User: The target is YciI family protein from Maritalea, and the binder is a nanobody.
Target sequence: MKNFFVDLEYVVPLKEAEKHFDAHMEFVETGYEKGYFVTTGPKVPRTGGVIFAKAEDRAEFEAFCATDPFVIEGVAKITITEFIARRVIDDAGGTFARPK
Starting nanobody: QVQLQESGGGVVGPGGSLRLACAFSGRAANARLLAWFRQTPGEERDFVAAITNEDGKTSYGDFVEGRFTITRDNAKNTVNLQMNFLKPEDTADYYCAAIEFSSDGQFYIYWGQGTQVTVSS

Here is the predicted structure of the unmutated complex.
């Protein structure tokens, strides 16, 4: 089980990105349904969004992220960072994948 | 610098087979993933299959259900999708994609032009 941080950055004005929000939200719901997404939300200020995720297979997760309508339509760019949850608070103990 | 061109689409009856090919050149040879997606009019693109550059590991969308096989032929610079037991719901435009990371981890996707697959009863 691997942990990922996804940094999503709009590369168009917010009004243009908003044309794709409904489809993007379906992608987000699918990410929760498949068990990938831990938490998702807009940045402050709202220049994009963030996703914290877990998956067994990095390539599978990358291919799933490529289905995001924001990525497909070119209205956002994403950066996918894999990380090791070396330390986690007790109340979030099952939230992130722990090192073996 | 990245070029992707699909071929092999066509019309087939239910239960039939097709083999799609994607010729790639330039930086696509070193992309992290080569993949196939599909799209019906008015809908979002769906993930079909991917193969990693580093170790040839494959991944498939749930709807594939073991019917499709992605392979890479480095001698011909192609990525192929063997599609068996085709169903009417497999009717779509099929797109090849190259998925690359920059050194800072930024994710890039490059698309081919697509090839039409029609499964008609």
């Amino acid at each position: 089980m691997k942990n990922f941080f996804v940094d999503l950055e709009y590369v168009v004005p917010l009004k243009e990105a908003e044309k794709h929000f409904d489809a993007h939200m379906e992608f987000v719901e699918t990410g929760y349904e498949k068990g990938y997404f831990v938490t998702t939300g807009p940045k402050v200020p709202r220049t994009g969004g963030v996703i914290f995720a877990k998956a067994e297979d990095r390539a599978e997760f990358e291919a799933f992220c490529a289905t995001d309508p924001f990525v497909i339509e070119g209205v956002a760019k994403i950066t996918i960072t894999e990380f090791i949850a070396r330390r986690v608070i007790d109340d979030a103990g099952g939230t992130f994948a722990r090192p073996k | 610098q990245v070029q992707l061109q699909e071929s092999g689409g066509g019309v087939v009856g239910p239960g039939g087979s097709l083999r799609l090919a994607c010729a790639f050149s330039g930086r696509a040879a070193n992309a992290r993933l080569l993949a196939w997606f599909r799209q019906t009019p008015g809908e979002e693109r769906d993930f079909v299959a991917a193969i990693t550059n580093e170790d040839g590991k494959t991944s498939y969308g749930d709807f594939v259900e073991g019917r499709f096989t992605i392979t890479r032929d480095n001698a011909k610079n192609t990525v192929n999708l063997q599609m068996n037991f085709l169903k009417p719901e497999d009717t779509a435009d099929y797109y090849c994609a190259a998925i690359e990371f920059s050194s800072d981890g930024q994710f890039y996707i490059y698309w081919g032009q697509g090839t039409q697959v029609t499964v008609s009863s």
Every structure and every binding outcome discussed here comes from computation; none has been measured at the bench. Counting residues sequentially along the nanobody, F107 lies in CDR3. What does F107→L do?

Reply: The mutation is predicted to stabilize the complex by a large margin. The starting nanobody has no reliably placed pose, so there are no trustworthy old contacts to compare. With L107, the model places the side chain against the target's A66 and I78, and the loop backbone hydrogen-bonds with the backbone of I78. A plausible inference is that leucine, still greasy but smaller than phenylalanine, suits this nonpolar spot better. The mutant becomes the current lead, carrying L107.

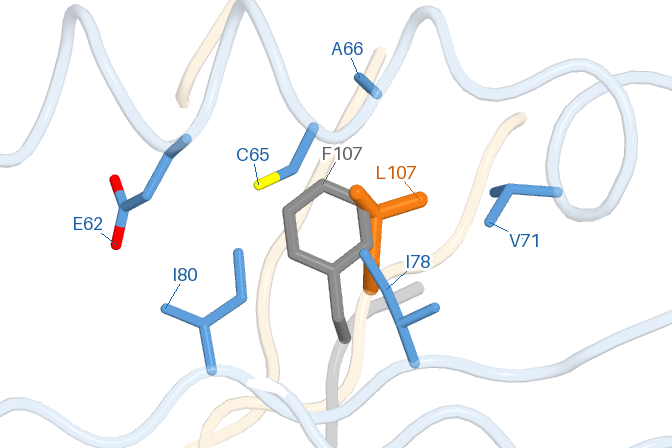
The F107→L mutation near target residues E62, C65, A66, V71, I78 and I80, with the old side chain in gray, the new one in orange and the target in blue. These views use one predicted model apiece and draw its polar contacts as dashes; a bond that most other predictions lack is treated as absent in the text.

User: Now three mutations together: L33→A in CDR1, with F101→I and Q106→E in CDR3. In the current lead, L33 rests on the target's A63, F101 touches E62 and I80, and Q106 lightly contacts K77, I78 and T79. How does this mutant fare?

Reply: It comes out ahead in the prediction and becomes the current lead. A33 keeps only a faint contact with A63, I101 stays against E62 but leaves I80, and E106 holds the same light contacts as Q106. Elsewhere, T52 now meets the target's A59, K57 meets D57, and L107 also reaches C65. The binder's E44 loses its contact with A23, but is no longer close to the like-charged E73. The smaller side chains at 33 and 101 may let the surfaces settle together more closely, but the three mutations arrive together, so none can be credited alone.

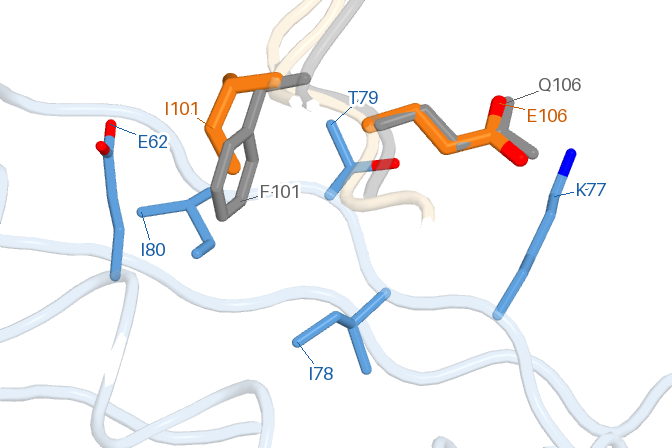
The F101→I and Q106→E mutations, shown with target residues E62, K77, I78, T79 and I80.

User: R32 in CDR1 forms a salt bridge with the target's E62, while also sitting near the positively charged R58. What about R32→K?

Reply: This mutant is predicted to bind worse, so the current lead keeps R32. K32 removes the close approach to R58, but it also gives up the salt bridge and retains only a slight contact with E62. Both side chains are positive, so charge alone doesn't account for the result. The likelier reason is that lysine lacks arginine's broad, flat charged group and engages E62 less fully here.

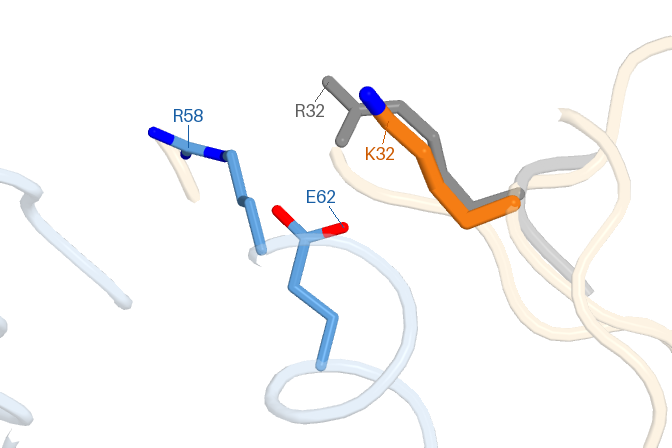
The R32→K mutation beside target residues R58 and E62.

User: T52 in CDR2 sits against the target's A59, with the acidic D57 nearby. Does T52→R help or hurt?

Reply: T52→R is predicted to be damaging, and the drop is large. The current lead is unchanged. R52 keeps the contact with A59 and even forms a salt bridge with D57, but the binder's K57 loses its own contact with D57. Two positive side chains may be competing for one acidic residue. E44 also shifts, leaving its contact with E73 for A23 while remaining uncomfortably near E73's negative charge. A new salt bridge is no guarantee of a better predicted interface.

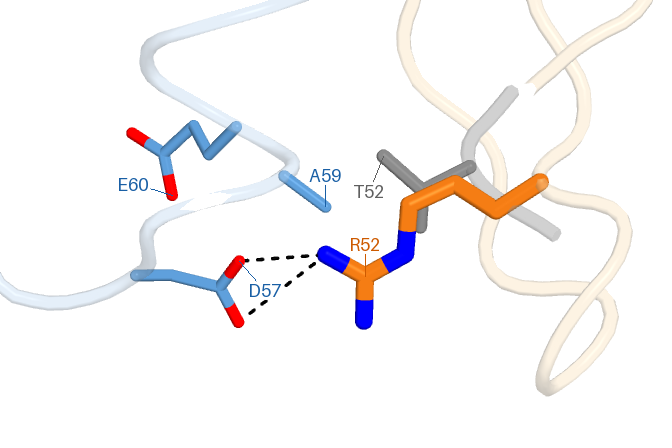
The T52→R mutation with target residues D57, A59 and E60.

User: N53 is the neighboring CDR2 residue, and it has no steady contact with the target. What follows from N53→L?

Reply: Essentially nothing: the mutation is predicted to be tolerated, with no clear gain or loss, and N53 stays in the current lead. L53 finds no steady target contact either. Swapping a polar side chain for a greasy one probably matters little to binding where neither meets the target.

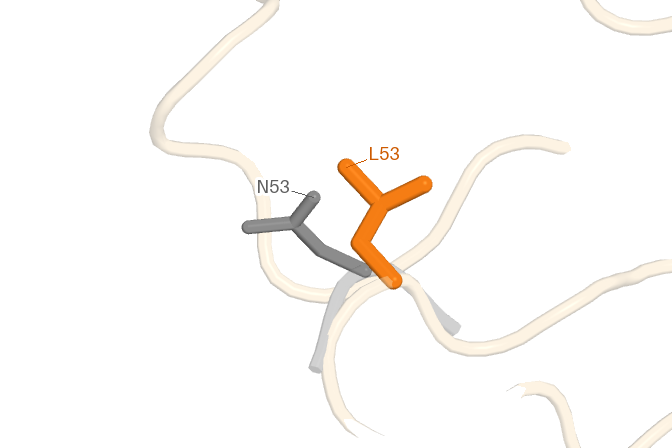
The N53→L mutation, with no target residue close enough to be drawn.

User: In CDR3, D104 makes only a light contact with the target's T79. How does D104→S compare?

Reply: The two are predicted to bind about equally well, so the current lead retains D104. S104 makes the same light contact with T79. Removing the negative charge changes little, which suggests that this charge does no important work at the interface.

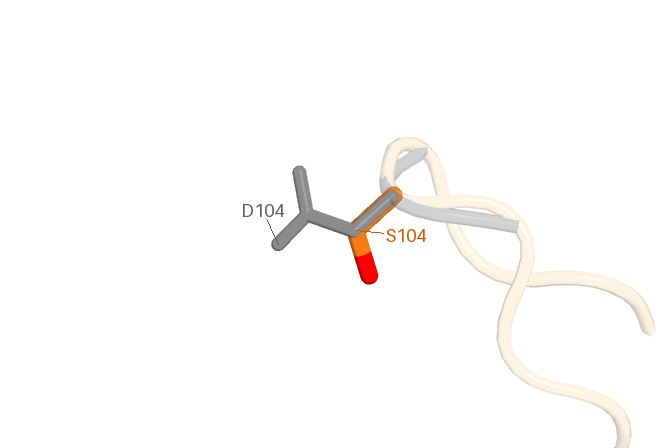
The D104→S mutation, with no target residue close enough to be drawn.

User: Next to it is G105, whose backbone hydrogen-bonds with the backbone of the target's I80. What does G105→H do?

Reply: It is predicted to destabilize the complex, and G105 stays. The backbone bond with I80 survives, so losing that bond cannot be the reason. The recorded differences lie elsewhere: the backbone of the binder's R45 loses its hydrogen bond to E73, and E44 comes close to the like-charged E73. Histidine's added bulk may disturb how the nanobody settles, though the contacts don't prove it.

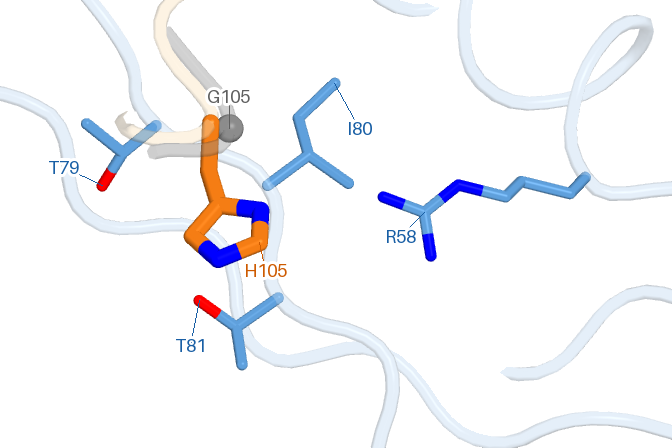
The G105→H mutation near target residues R58, T79, I80 and T81.

User: I101 in CDR3 lies against the target's E62. What happens with I101→S?

Reply: The prediction shows no real difference, and the current lead keeps I101. S101 trades the isoleucine's contact for a hydrogen bond to E62, while L107 picks up a contact with E62 as well. Against that, the R45 backbone loses its hydrogen bond to E73. The gains and losses may roughly cancel. A small polar side chain therefore looks about as acceptable here as a greasy one.

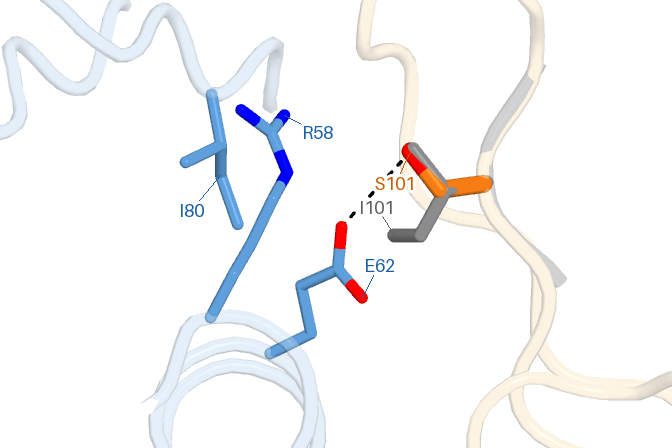
The I101→S mutation with target residues R58, E62 and I80.

User: Consider another set of three: T58→V in CDR2, plus I101→L and L107→I in CDR3. T58 only grazes the target's E60, and L107 touches C65, A66 and I78. Does the set improve matters?

Reply: No, this mutant comes out behind in the prediction, and the current lead stands. V58 still grazes E60, and L101 still rests on E62. I107 keeps C65, A66 and its backbone bond with I78, but its side chain touches I80 instead of I78. The R45 backbone bond to E73 is also missing, although I101→S loses that bond without a clear penalty. The altered fit of the branched isoleucine at 107 may contribute, but nothing here separates the three mutations.

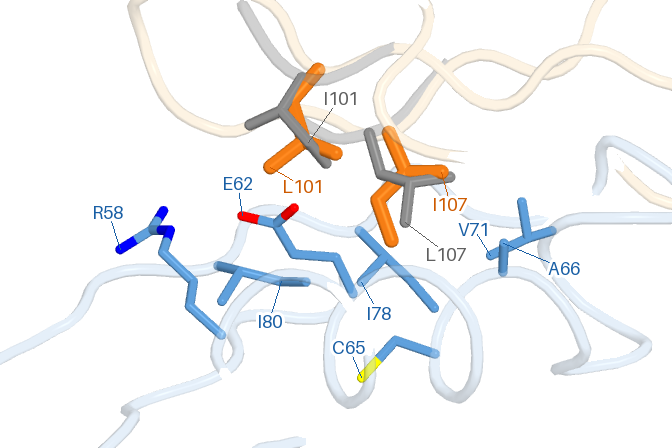
The I101→L and L107→I mutations near target residues R58, E62, C65, A66, V71, I78 and I80.

User: Back to position 101 alone. How does I101→H behave beside E62?

Reply: I101→H is predicted to bind far worse, so I101 remains. The contacts don't explain this: H101 still touches E62 and adds a hydrogen bond to it, while the binder's E106 gains a salt bridge with the target's K77. On paper the interface looks richer, yet the prediction drops sharply. Counting favorable contacts is not enough to foresee the result.

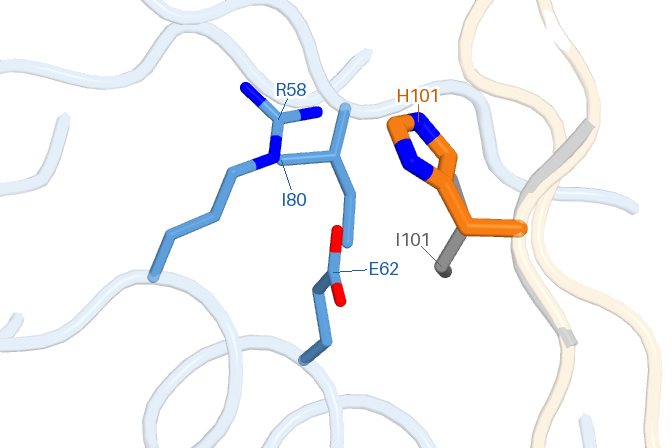
The I101→H mutation with target residues R58, E62 and I80.

User: And G105→K, which puts a long, positively charged side chain where there was none?

Reply: This mutant is predicted to bind worse, leaving the current lead as it was. K105 preserves the backbone bond with I80, and E106 gains a contact with the target's T79. K105 itself adds no recorded side-chain contact with the target, so the extra length and charge bring no visible return. The contacts show no clear cause for the loss.

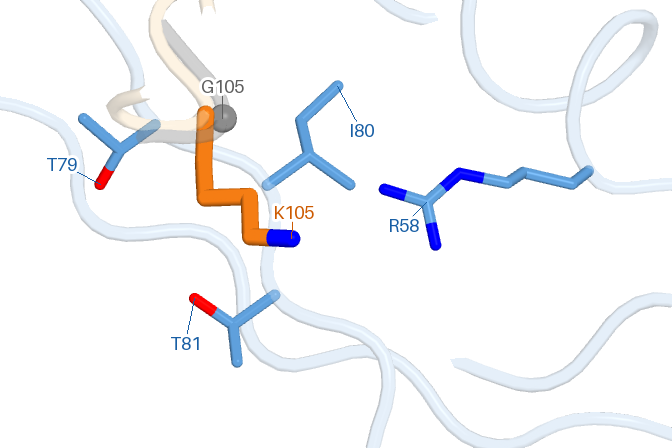
The G105→K mutation near target residues R58, T79, I80 and T81.

User: Threonine is shorter and uncharged. What does G105→T do?

Reply: G105→T also destabilizes the complex in the prediction, and glycine is kept. The backbone bond with I80 is again intact, and no other contact change is recorded. Since this side chain is neutral, charge cannot be the whole problem at position 105. Beyond that, the contacts are silent.

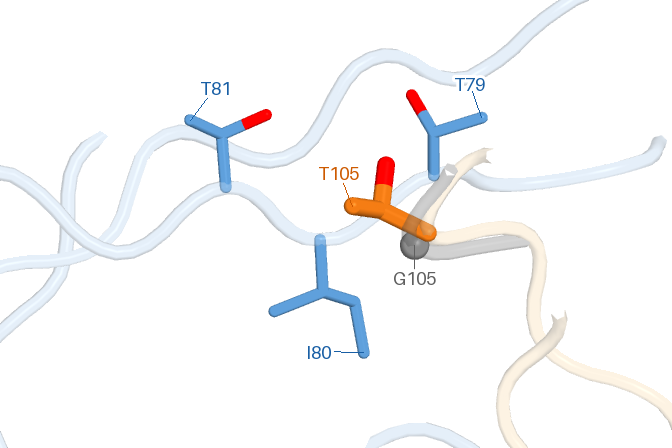
The G105→T mutation with target residues T79, I80 and T81.

User: Now R32→Y in CDR1, with D104→Q and L107→Q in CDR3. How does this combination do?

Reply: It is predicted to be damaging, with a large loss, and the model no longer gives a trustworthy placement of the nanobody. The current lead stays put. No new contacts can be read reliably, but the old ones at risk are clear: R32's salt bridge with E62 and L107's greasy contacts with C65, A66 and I78. Tyrosine cannot supply arginine's positive charge, and glutamine is polar where leucine meets a largely nonpolar patch. Those are reasonable suspects, but the mutations are not tested separately here.

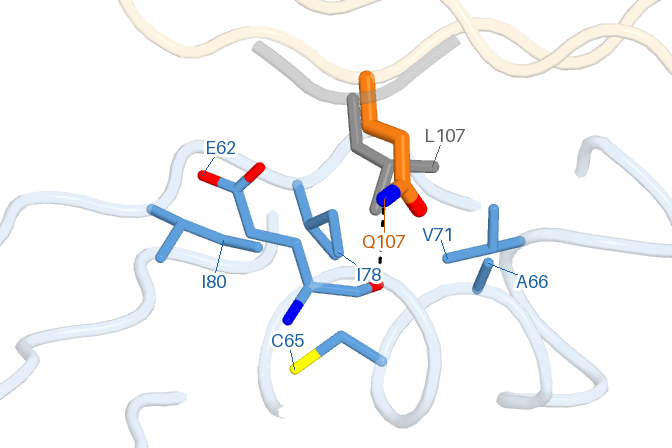
The L107→Q mutation near target residues E62, C65, A66, V71, I78 and I80.

User: What if position 105 receives only a methyl group, as in G105→A?

Reply: Even that is predicted to bind worse, and the current lead keeps G105. A105 holds the backbone bond with I80, while E44 moves close to the like-charged E73, which may cost something. So alanine, the smallest step up from glycine, is still unfavorable in the prediction.

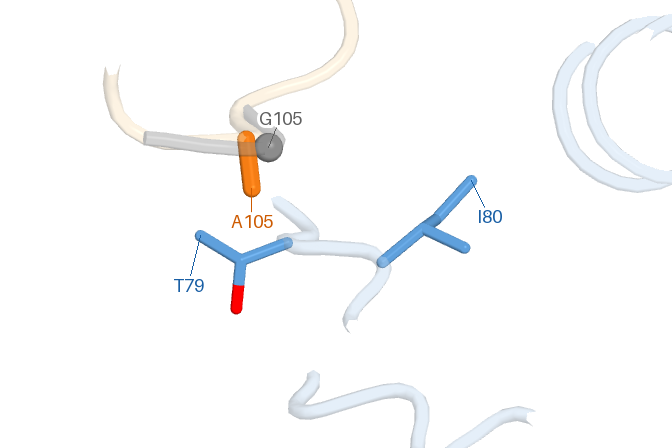
The G105→A mutation with target residues T79 and I80.

User: I101→Y brings a large aromatic ring that also carries a polar group. Does it suit the site?

Reply: The mutant comes out far behind in the prediction, so I101 is retained. Y101 touches both E62 and I80 and hydrogen-bonds to the backbone of I80. At the same time, L107 loses its contact with C65, and E44 ends up near E73's matching charge. The large ring may gain its own contacts at the expense of its neighbors.

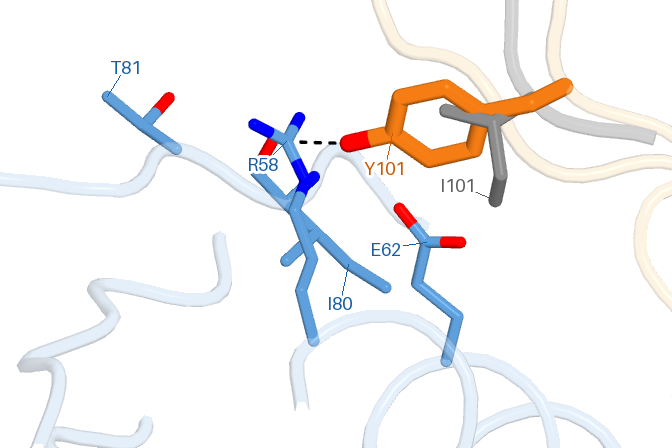
The I101→Y mutation near target residues R58, E62, I80 and T81.

User: T58→V appeared earlier within a set. What does it do alone?

Reply: Alone, it is predicted to be tolerated, with binding about unchanged, and the current lead keeps T58. V58 grazes E60 just as T58 does. The two side chains are similar in size, and the contact is slight, so little seems to depend on this choice. It also suggests that the earlier set's loss comes mainly from I101→L, L107→I or the combination.

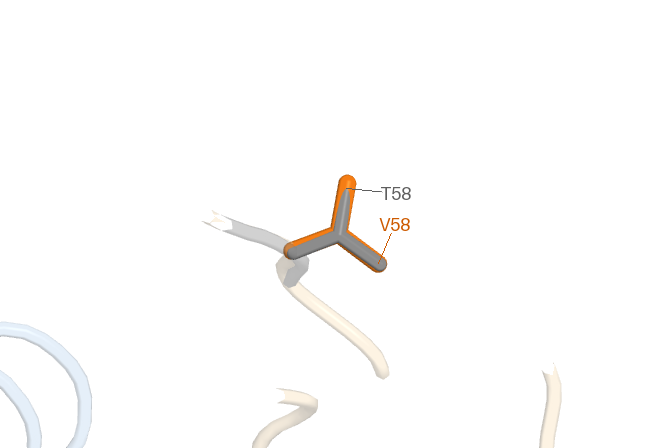
The T58→V mutation, with no target residue close enough to be drawn.

User: D55 in CDR2 sits close to the target's D57, and both are negatively charged. What about D55→S?

Reply: D55→S is predicted to be advantageous, and this mutant becomes the current lead. S55 replaces the close pair of like charges with a hydrogen bond to D57. Relief from repulsion, together with the new bond, is the likely reason for the gain.

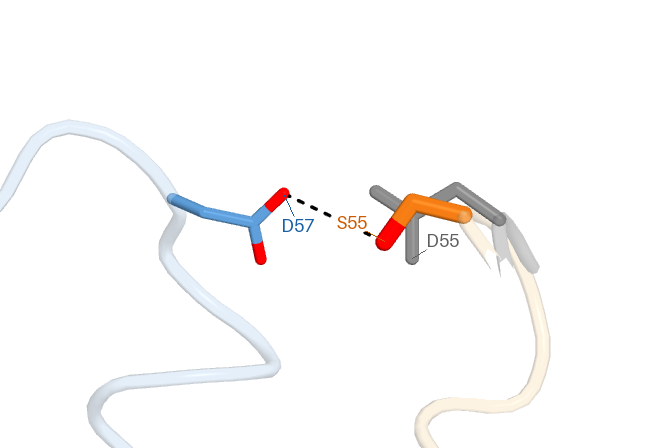
The D55→S mutation beside target residue D57.

User: With S55 in place, how does G105→N compare?

Reply: It is predicted to bind about as well as the current lead, which stays unchanged. N105 keeps the backbone bond with I80 and adds side-chain contact with that residue. Asparagine is larger than alanine yet fares better against its own lead, so size alone cannot explain position 105. The extra contact may offset whatever the substitution costs.

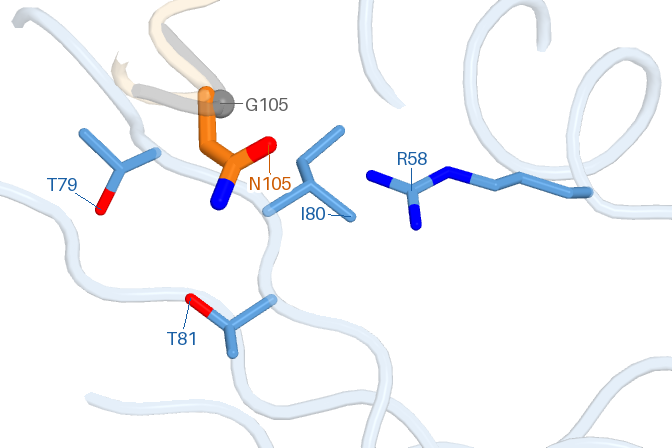
The G105→N mutation with target residues R58, T79, I80 and T81.

User: Which nanobody is the overall best, and what does it carry?

Reply: It is the D55→S mutant, which combines L107, A33, I101, E106 and S55. It is predicted to bind far better than the starting nanobody, and its modelled pose is confident.
Final nanobody: QVQLQESGGGVVGPGGSLRLACAFSGRAANARALAWFRQTPGEERDFVAAITNESGKTSYGDFVEGRFTITRDNAKNTVNLQMNFLKPEDTADYYCAAIEISSDGELYIYWGQGTQVTVSS

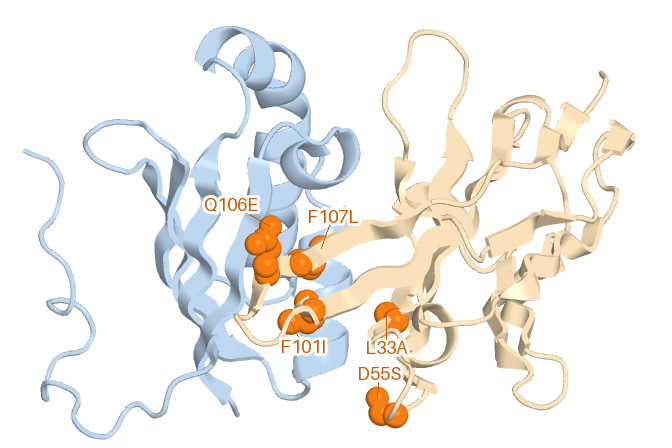
The whole final complex, with the target in pale blue, the nanobody in pale orange and the side chains that differ from the start as orange spheres.

User: What, then, does this target want from a binder?

Reply: The predictions favor a greasy CDR3 center flanked by well-matched charges. At 107, leucine meets C65, A66 and I78, and its backbone pairs with I78. Phenylalanine is much worse there, while isoleucine and glutamine appear only in losing combinations. I99 and I109 add nonpolar contacts around A63, A66, V71 and I72, though neither is varied.

Position 101, beside E62, favors isoleucine or serine and disfavors histidine and tyrosine, even when they add hydrogen bonds. Position 105 favors glycine, with asparagine about equal; alanine, threonine, lysine and histidine all fare worse, for reasons the contacts leave open.

Near the acidic residues, arginine at 32 is favored over lysine for pairing with E62. Around D57, the predictions favor a small, neutral hydrogen-bonding side chain at 55 alongside K57, which forms a salt bridge with D57. They disfavor aspartate at 55 and a second positive side chain at 52, where threonine fits against A59 and E60.

The framework contributes too: F37, R45 and W111 meet I72, F47 meets T67, and E44 hydrogen-bonds to H20. These residues are untested, so keeping them is the cautious choice. Positions 53, 58 and 104 tolerate the single changes tried and offer little leverage. The benefit of A33 and E106 remains uncertain because they arrive together with I101.